Mutating a minibinder against DgyrCDS7877

Target, DgyrCDS7877 from Dimorphilus gyrociliatus: MEIFAQNSFINDSYIISLVLFNNVSNSSEIRNMAIKREINATLLKPQAIVDSFQVLLAANKALSNYLGKTMYTKSLHSEIIFSLSASRSITESFKNFGVENDANSILIVEISEKDKSSIDEICSRVRGDPVKVDSIGTFTNIPVIKQLYKIDESELAHSNLNDVVYSRMAAKEFVNY

Starting binder: MSLSKEIRKKAKKYVKAIIKAAKELKENINEGIIKPSNKKEAKEFLEKAIKQYEKLLEYLEKQ

This is the structural model for those sequences.
Amino acid sequence: MEIFAQNSFINDSYIISLVLFNNVSNSSEIRNMAIKREINATLLKPQAIVDSFQVLLAANKALSNYLGKTMYTKSLHSEIIFSLSASRSITESFKNFGVENDANSILIVEISEKDKSSIDEICSRVRGDPVKVDSIGTFTNIPVIKQLYKIDESELAHSNLNDVVYSRMAAKEFVNY
Amino acid sequence: MSLSKEIRKKAKKYVKAIIKAAKELKENINEGIIKPSNKKEAKEFLEKAIKQYEKLLEYLEKQ
């Protein structure tokens, strides 16, 4: 099993870890553990994700809000879901990016201090096949991405999809103004 | 793997875009082109956001 891990680019005392699973048979159990905070991780639909950088952007934004005491949600790992979303609705953000009870695939995201990661323990609870995170593009549902980020086909004539997604995430901070 | 170098390059591009967008929105509010429901809160939010992202850009550029 290969863990994708990267130091936070806003605070190098923190590590962001990603693990992708396919053929998952216990998604409801893992989801319940996260809801009850028995595991400290964010569980994402791979279908709503274009690449690891999209997740790194959201994780670093969530960490920034956590450290600055300006979070919209109750926890660091729920803040990742909100930060991924172009919506300012917390409920809609969870619906669109959070894993469902019957999911066949899960992207697990952990933000941890160095030397305090529990990612190996979290992964040991998943009944499924670990896959390389750099293969996440094969899980991506492009029509869903376009819908979630309200991407115009004319934009895709001059920009790749992933860059448009990053731009929509950036624009969210300023949309209500 | 040189993942952190590539990621830092993408992060710089992303942060520069955010700063540019925030400065443009602040100017549009000052000129009356955009009229938020609470002008004072909008300007304070934008000024704080610009300052925070400019610090992050400095950090990323020093790497």
């Amino acid at each position: 099993m290969e863990i994708f891990a990267q130091n936070s680019f806003i605070n190098d005392s923190y590590i962001i870890s990603l693990v992708l699973f396919n053929n998952v048979s216990n998604s409801s159990e893992i989801r319940n553990m996260a809801i009850k905070r028995e595991i400290n991780a964010t569980l994402l639909k791979p279908q709503a994700i274009v690449d690891s950088f999209q997740v790194l952007l959201a994780a670093n934004k969530a960490l920034s809000n956590y450290l600055g005491k300006t979070m919209y949600t109750k926890s660091l790992h729920s803040e990742i879901i909100f930060s991924l979303s172009a919506s300012r609705s917390i409920t809609e953000s969870f619906k669109n990016f959070g894993v469902e009870n019957d999911a066949n695939s899960i992207l697990i995201v952990e933000i941890s201090e160095k030397d305090k990661s529990s990612i190996d323990e979290i992964c040991s609870r998943v009944r499924g096949d670990p896959v390389k995170v750099d293969s996440i593009g094969t899980f991506t549902n492009i029509p869903v991405i376009k819908q979630l980020y309200k991407i115009d086909e004319s934009e895709l004539a001059h920009s790749n999809l992933n860059d448009v997604v990053y731009s929509r995430m950036a624009a969210k901070e300023f949309v209500n103004y | 793997m040189s993942l952190s170098k590539e990621i830092r390059k993408k992060a710089k591009k992303y942060v520069k875009a955010i700063i540019k967008a925030a400065k443009e929105l602040k100017e549009n509010i000052n000129e009356g082109i955009i009229k938020p429901s609470n002008k004072k809160e909008a300007k304070e939010f934008l000024e704080k956001a610009i300052k925070q992202y400019e610090k992050l850009l400095e950090y990323l550029e020093k790497q």

All structures and binding effects described here came from computation, not from experiment.

1. The first mutant changed the binder's lysine 10 to phenylalanine and tyrosine 14 to tryptophan, both in helix 1. Lys10 had rested on target Phe53, and Tyr14 on target Leu57, Tyr166 and Ala170. The mutant scored far below the starting design, which remained the template for further mutation. No reliable complex was modelled. The larger rings may have crowded the interface, but neither could be blamed individually.

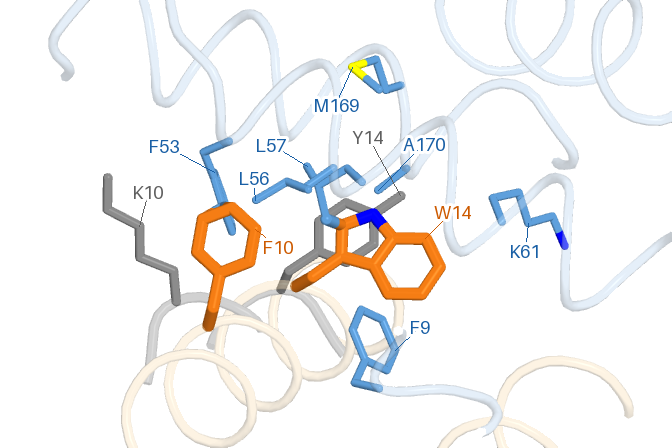
Lysine 10 to phenylalanine and tyrosine 14 to tryptophan, with old side chains gray, new ones orange, and target residues, including Phe53, Leu57 and Ala170, blue. Only one of the repeated predictions is pictured each time, with dashes for its possible hydrogen bonds; the discussion ignores those that don't recur across predictions.

2. In binder helix 2, the mutation was tyrosine 59 to phenylalanine, at a ring that lay against target Phe9. The prediction was essentially unchanged, and the template stayed. Phe59 still met target Phe9 and also touched Asp12, suggesting that the hydroxyl mattered little in this design.

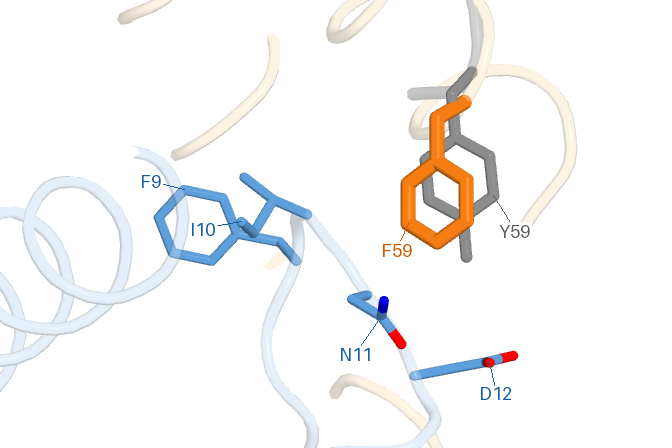
Tyrosine 59 to phenylalanine, beside target Phe9, Ile10 and Asp12.

3. Serine 4 to proline altered the binder's N-terminal loop, where the serine had grazed target Gln6. This was predicted to impair binding and was dropped. The binder's placement became uncertain. Proline restricts the backbone and lacks an amide hydrogen, which may have suited this template's loop poorly.

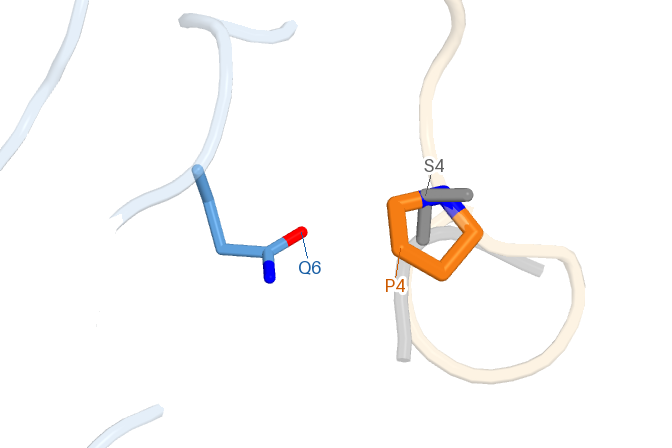
Serine 4 to proline, beside target Gln6.

4. In the same loop, leucine 3 to phenylalanine replaced a side chain in faint contact with target Phe4 and Gln6. The mutant came out behind the template in the prediction and was set aside. It had no dependable bound structure, so no contacts explained the loss.

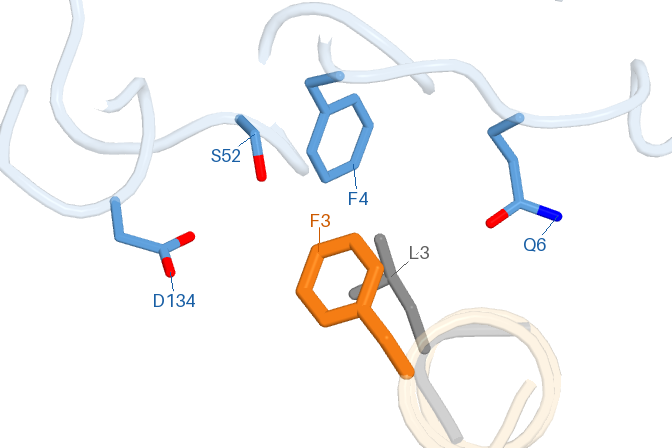
Leucine 3 to phenylalanine, near target Phe4 and Gln6.

5. Isoleucine 18 to lysine put a charge in helix 1, where the isoleucine had leaned on target Ala170 and Phe174. The mutant was predicted to bind far more tightly and became the template. Lys18 stayed against target Ala170, hydrogen-bonded to its backbone and formed a salt bridge with Glu173. Target Tyr166 also traded its contact with binder Tyr14 for packing and a hydrogen bond with binder Lys10. Lysine probably suited the site because its hydrocarbon stem preserved some packing while its amine reached polar partners that isoleucine could not use.

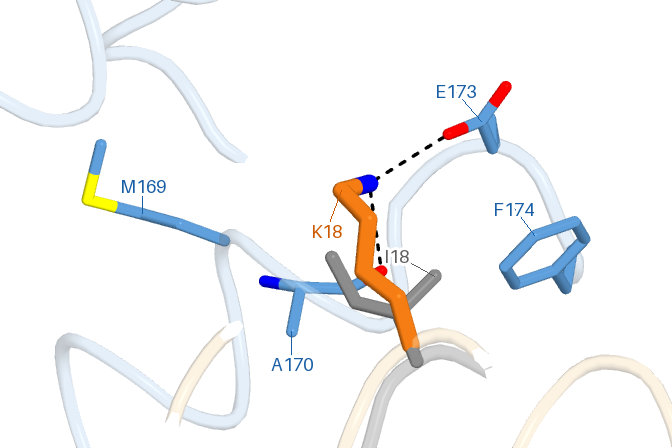
Isoleucine 18 to lysine, with target Ala170, Glu173 and Phe174.

6. Leucine 3 to tryptophan in the loop was paired with phenylalanine 45 to isoleucine in helix 2. In the new template, Leu3 touched target Asn7 and Phe9, while Phe45 met target Phe174 and Tyr177. The pair was far inferior by the score and was discarded. No trustworthy complex emerged. Extra bulk in the loop, lost aromatic packing, or both could have been responsible.

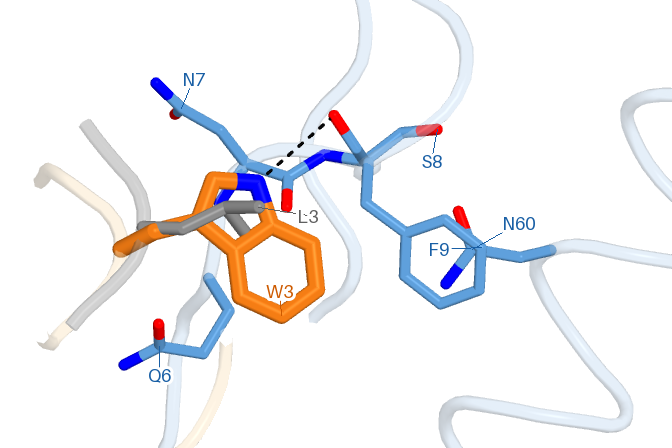
Leucine 3 to tryptophan, near target Gln6, Asn7 and Phe9.

7. Alanine 22 to glycine removed a helix 1 methyl group that sat against target Phe174. Binding was predicted to be weaker, so alanine stayed. Gly22 hardly reached the ring, and the lost packing, perhaps with glycine's poor helix propensity, was the likely cost.

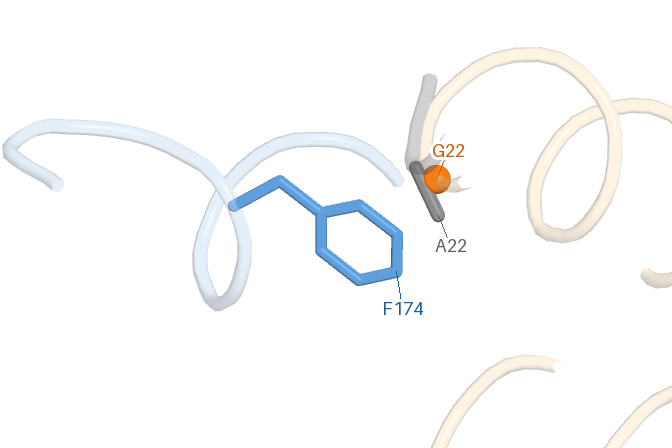
Alanine 22 to glycine, beside target Phe174.

8. Isoleucine 7 to leucine moved the branch point of a helix 1 side chain touching target Gln6 and Leu56. The mutant scored below the template and was not kept. Leu7 had the same partners. Elsewhere, binder Met1 gained a backbone hydrogen bond with target Asn7 and binder Tyr59 met target Phe9, while binder Lys10 lost its packing against target Tyr166. These mixed changes gave no clear cause, though isoleucine's shape may have fitted better.

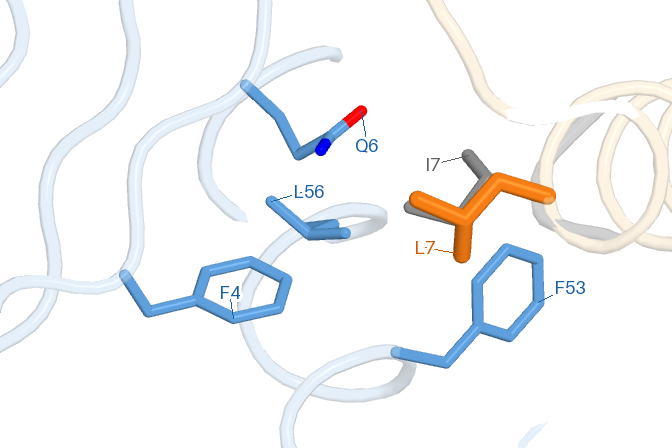
Isoleucine 7 to leucine, among target Phe4, Gln6, Phe53 and Leu56.

9. Alanine 17 to leucine and lysine 18 to glutamine were made together in helix 1. Ala17 had only brushed target Ala170, whereas Lys18 engaged both Ala170 and Glu173. The prediction put this mutant far behind, and the template stood. Its binding mode was unresolved. Neutral glutamine could not preserve the salt bridge, a plausible cause, although leucine's bulk may also have contributed.

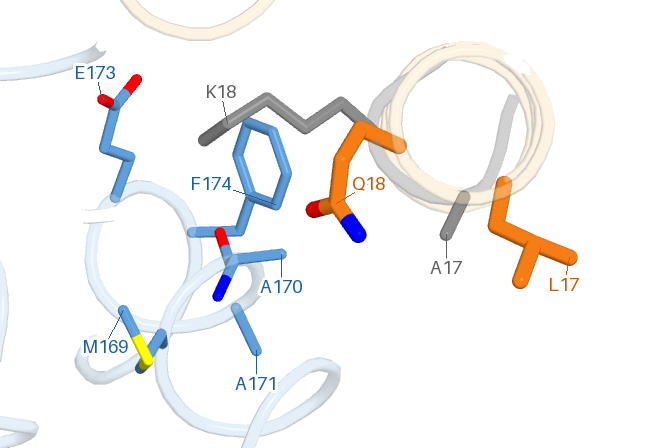
Alanine 17 to leucine and lysine 18 to glutamine, near target Ala170 and Glu173.

10. In helix 2, alanine 49 to lysine lengthened a side chain that touched target Phe174. The mutation was predicted to improve binding and entered the template. Lys49 lay along target Phe174 and Glu173 and made a salt bridge with the latter, while binder Met1 gained a backbone hydrogen bond with target Asn7. The added pairing and packing apparently outweighed repulsion from nearby target Lys61.

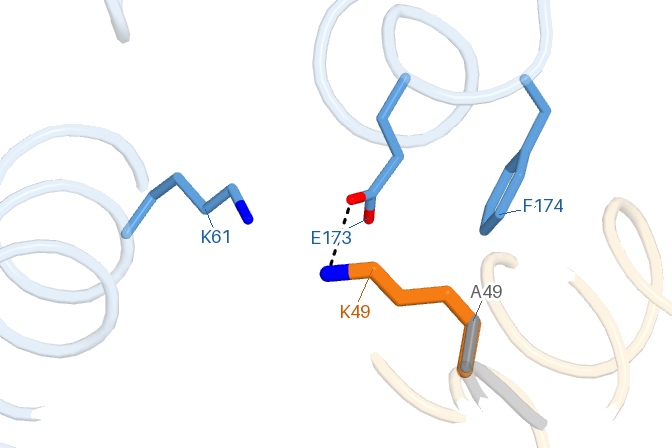
Alanine 49 to lysine, with target Lys61, Glu173 and Phe174.

11. Leucine 56 to phenylalanine and leucine 60 to alanine changed the end of helix 2, where the leucines contacted target Ile10 and Phe9, respectively. The mutant scored far below the template, so both leucines stayed. It could not be placed reliably on the target. Crowding at position 56 or a gap at position 60 might have spoiled the fit to this hydrophobic target loop.

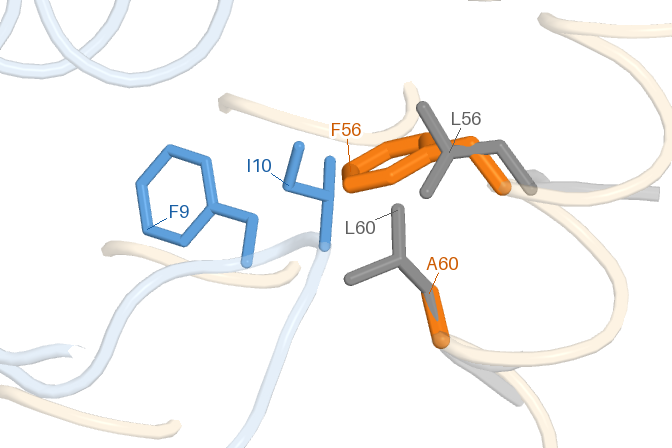
Leucine 56 to phenylalanine and leucine 60 to alanine, beside target Phe9 and Ile10.

12. Serine 4 to proline was tried again, now on a template whose Ser4 made a backbone hydrogen bond to target Gln6. It came out about level in the prediction and was not adopted. Binder Pro4 and Leu3 both settled against target Gln6, while binder Met1 lost its backbone pairing with target Asn7 and its contact with Ile15. Gains and losses may have cancelled. The contrast with mutant 3 showed that a mutation's effect can depend on the surrounding sequence.

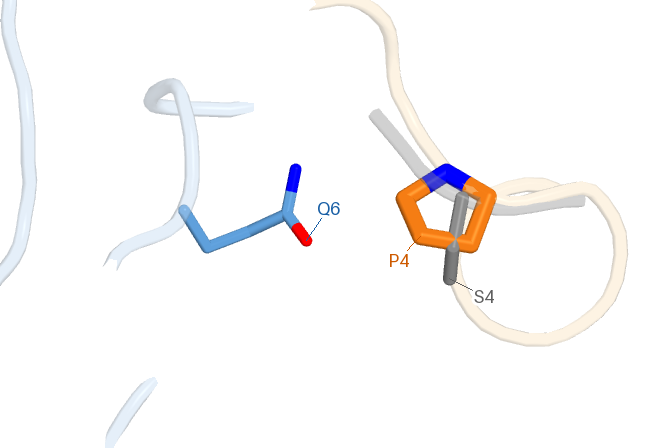
Serine 4 to proline, next to target Gln6.

13. Leucine 46 to glutamine accompanied leucine 56 to isoleucine in helix 2. Leu46 had rested against target Phe174, and Leu56 against target Ile10. Together they were predicted to impair binding severely, and neither was kept. No convincing complex was found. A polar amide beside an aromatic ring, or a beta-branched residue in the helix, could each have been costly.

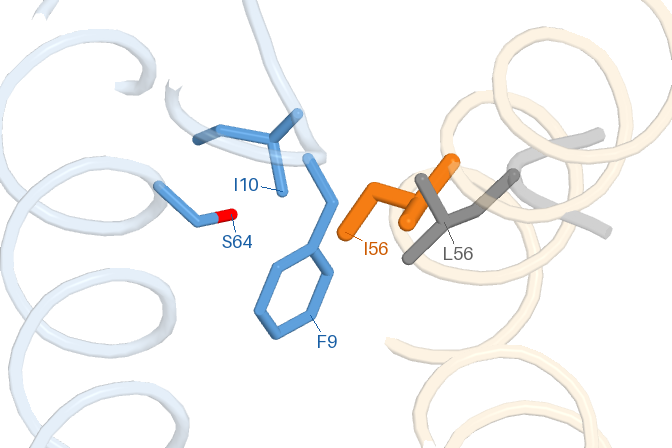
Leucine 56 to isoleucine, near target Phe9, Ile10 and Ser64.

14. Isoleucine 7 to methionine and tyrosine 59 to asparagine involved both helices. Ile7 had touched target Gln6 and Leu56, and Tyr59 had hydrogen-bonded to the backbone of target Asp12. By the score the mutant was far inferior, leaving the template unchanged. Met7 kept target Leu56 but exchanged Gln6 for Phe4, and Asn59 found no lasting partner. Binder Met1 lost a hydrogen bond to target Asn7, and binder Tyr53 and Leu60 lost packing against target Glu173 and Phe9, respectively. The interface seemed to loosen broadly, through either mutation or both.

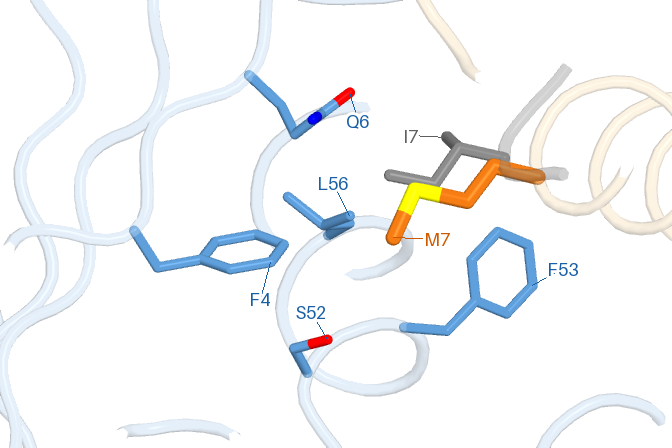
Isoleucine 7 to methionine, among target Phe4, Gln6 and Leu56.

15. Lysine 49 to tyrosine replaced the helix 2 residue that paired with target Glu173 and touched Phe174, close to Lys61. The mutant was predicted to bind much more weakly, and lysine was retained. Its bound arrangement was uncertain. Loss of charge was probably not the whole reason, since alanine had allowed a well-defined complex; the rigid ring may have been too large.

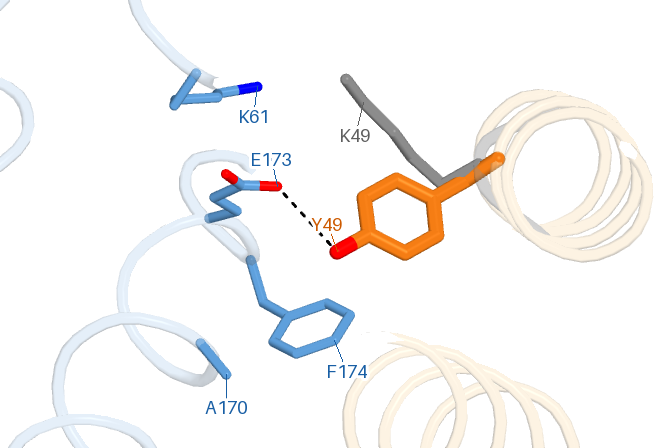
Lysine 49 to tyrosine, with target Lys61, Glu173 and Phe174.

16. Serine 4 to tyrosine enlarged the loop residue whose backbone bonded to target Gln6. This mutant came out far behind in the prediction and was dropped. Tyr4 lay against target Asn7 instead. Binder Met1 lost its packing with target Ala5 and Gln6 and its backbone pairing with Asn7, though binder Tyr59 gained a hydrogen bond to target Asp12. The large ring may have displaced the loop more than compact proline had.

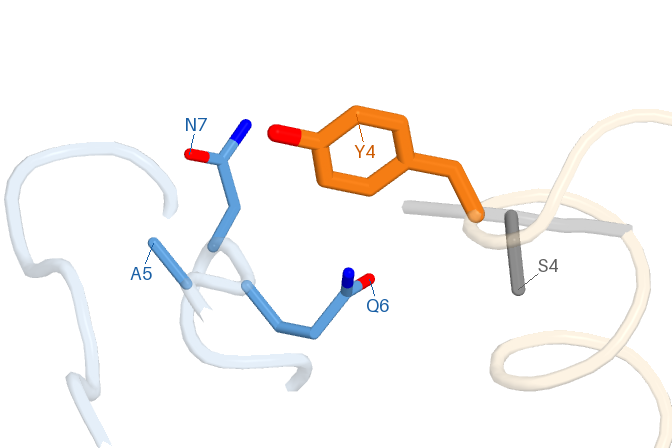
Serine 4 to tyrosine, beside target Ala5, Gln6 and Asn7.

17. Alanine 22 to glutamine placed a longer, polar side chain where helix 1 met target Phe174. It scored far below the template and was rejected. Gln22 touched target Glu173 instead, and the binder shifted. Its Ile7 left target Gln6 and Leu56 for Phe9, its Tyr14 met target Met169, its Ala21 lost target Phe174, and its Lys18 approached the like-charged target Lys61. Taken with the glycine mutant, this suggested a space about the size of a methyl group.

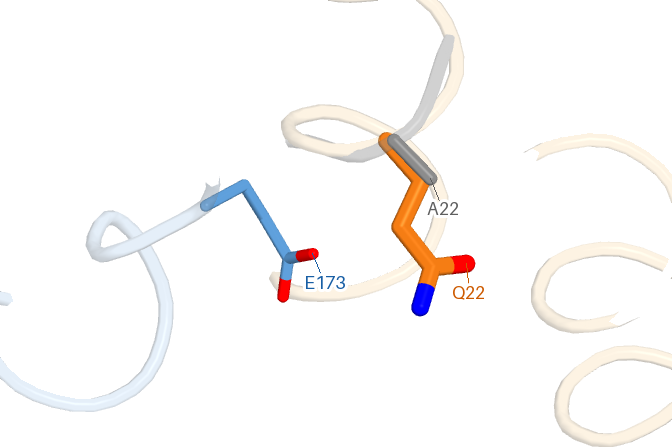
Alanine 22 to glutamine near target Glu173, with the old binder laid onto the new pose.

18. Methionine 1 to serine at the N-terminus was combined with alanine 21 to leucine in helix 1. Met1 had touched target Ala5, Gln6 and Ile15 and hydrogen-bonded to Asn7, while Ala21 met target Phe174. The mutant was superior by the score and became the template. Ser1 only skimmed methionine's former partners, but Leu21 reached target Ala171 as well as Phe174. Broader hydrophobic packing was a plausible reason, although neither mutation was tested alone.

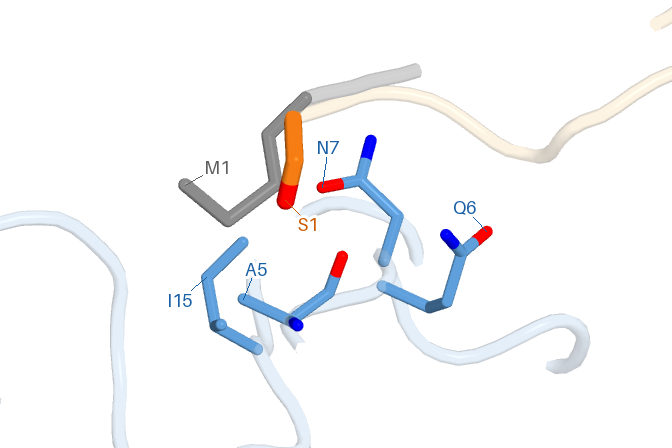
Methionine 1 to serine, near target Ala5, Gln6, Asn7 and Ile15.

19. Isoleucine 7 to lysine came with tyrosine 14 to phenylalanine in helix 1. Ile7 had contacted target Gln6 and Leu56, and Tyr14 target Leu57 and Ala170. Predicted binding was far weaker, and the template was retained. No reliable placement emerged. A charge against target Leu56 may have been unfavorable, but its effect could not be separated from that of the missing hydroxyl.

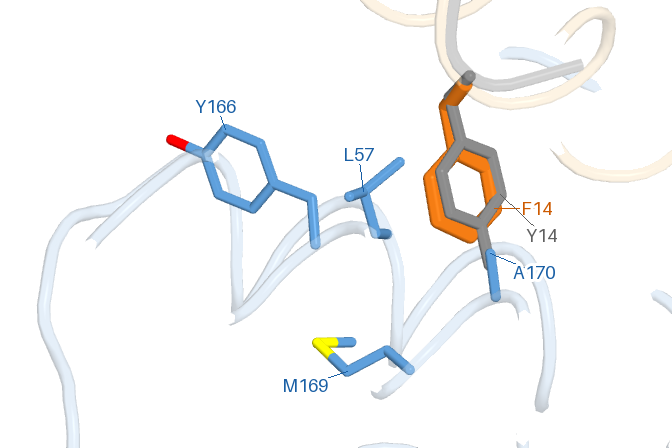
Tyrosine 14 to phenylalanine, among target Leu57, Tyr166, Met169 and Ala170.

The best design overall was mutant 18, which carried methionine 1 to serine, isoleucine 18 to lysine, alanine 21 to leucine and alanine 49 to lysine. It scored far above the starting binder, and its interface was predicted with confidence.

Final binder: SSLSKEIRKKAKKYVKAKIKLAKELKENINEGIIKPSNKKEAKEFLEKKIKQYEKLLEYLEKQ

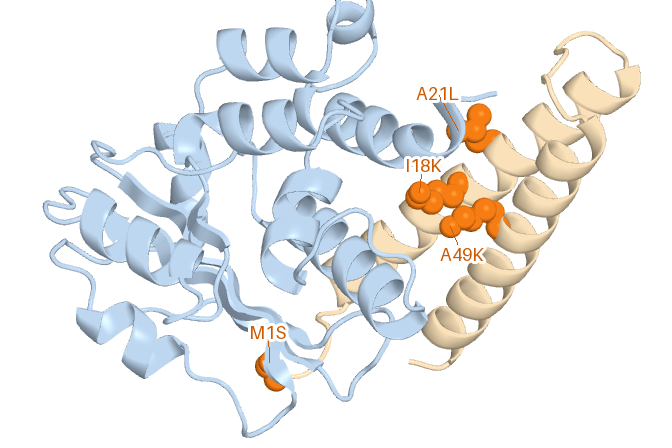
The whole final complex, with the target pale blue, the binder pale orange and side chains that differ from the start as orange spheres.

The predictions favored flexible positive side chains around target Glu173, supplied by binder Lys18 and Lys49, each beneficial as a single mutation. Binder Tyr53 hydrogen-bonded to the same glutamate. Around target Phe174 they favored a hydrophobic cradle of binder Leu21, Ala22, Leu25, Phe45 and Leu46, with alanine preferred over both glycine and glutamine at position 22.

Elsewhere, the favored design kept Ile7, Lys10 and Tyr14 against target Leu56, Phe53 and Leu57, respectively, and Leu56, Tyr59 and Leu60 over target Phe9 and Ile10. Much of the evidence for these positions came from paired mutations and was therefore less direct. The predictions disfavored aromatic rings at binder positions 3, 4 and 49, even the mild exchange of isoleucine for leucine at position 7, and paired mutations that removed Lys18 or reshaped the larger hydrophobic contacts of either helix.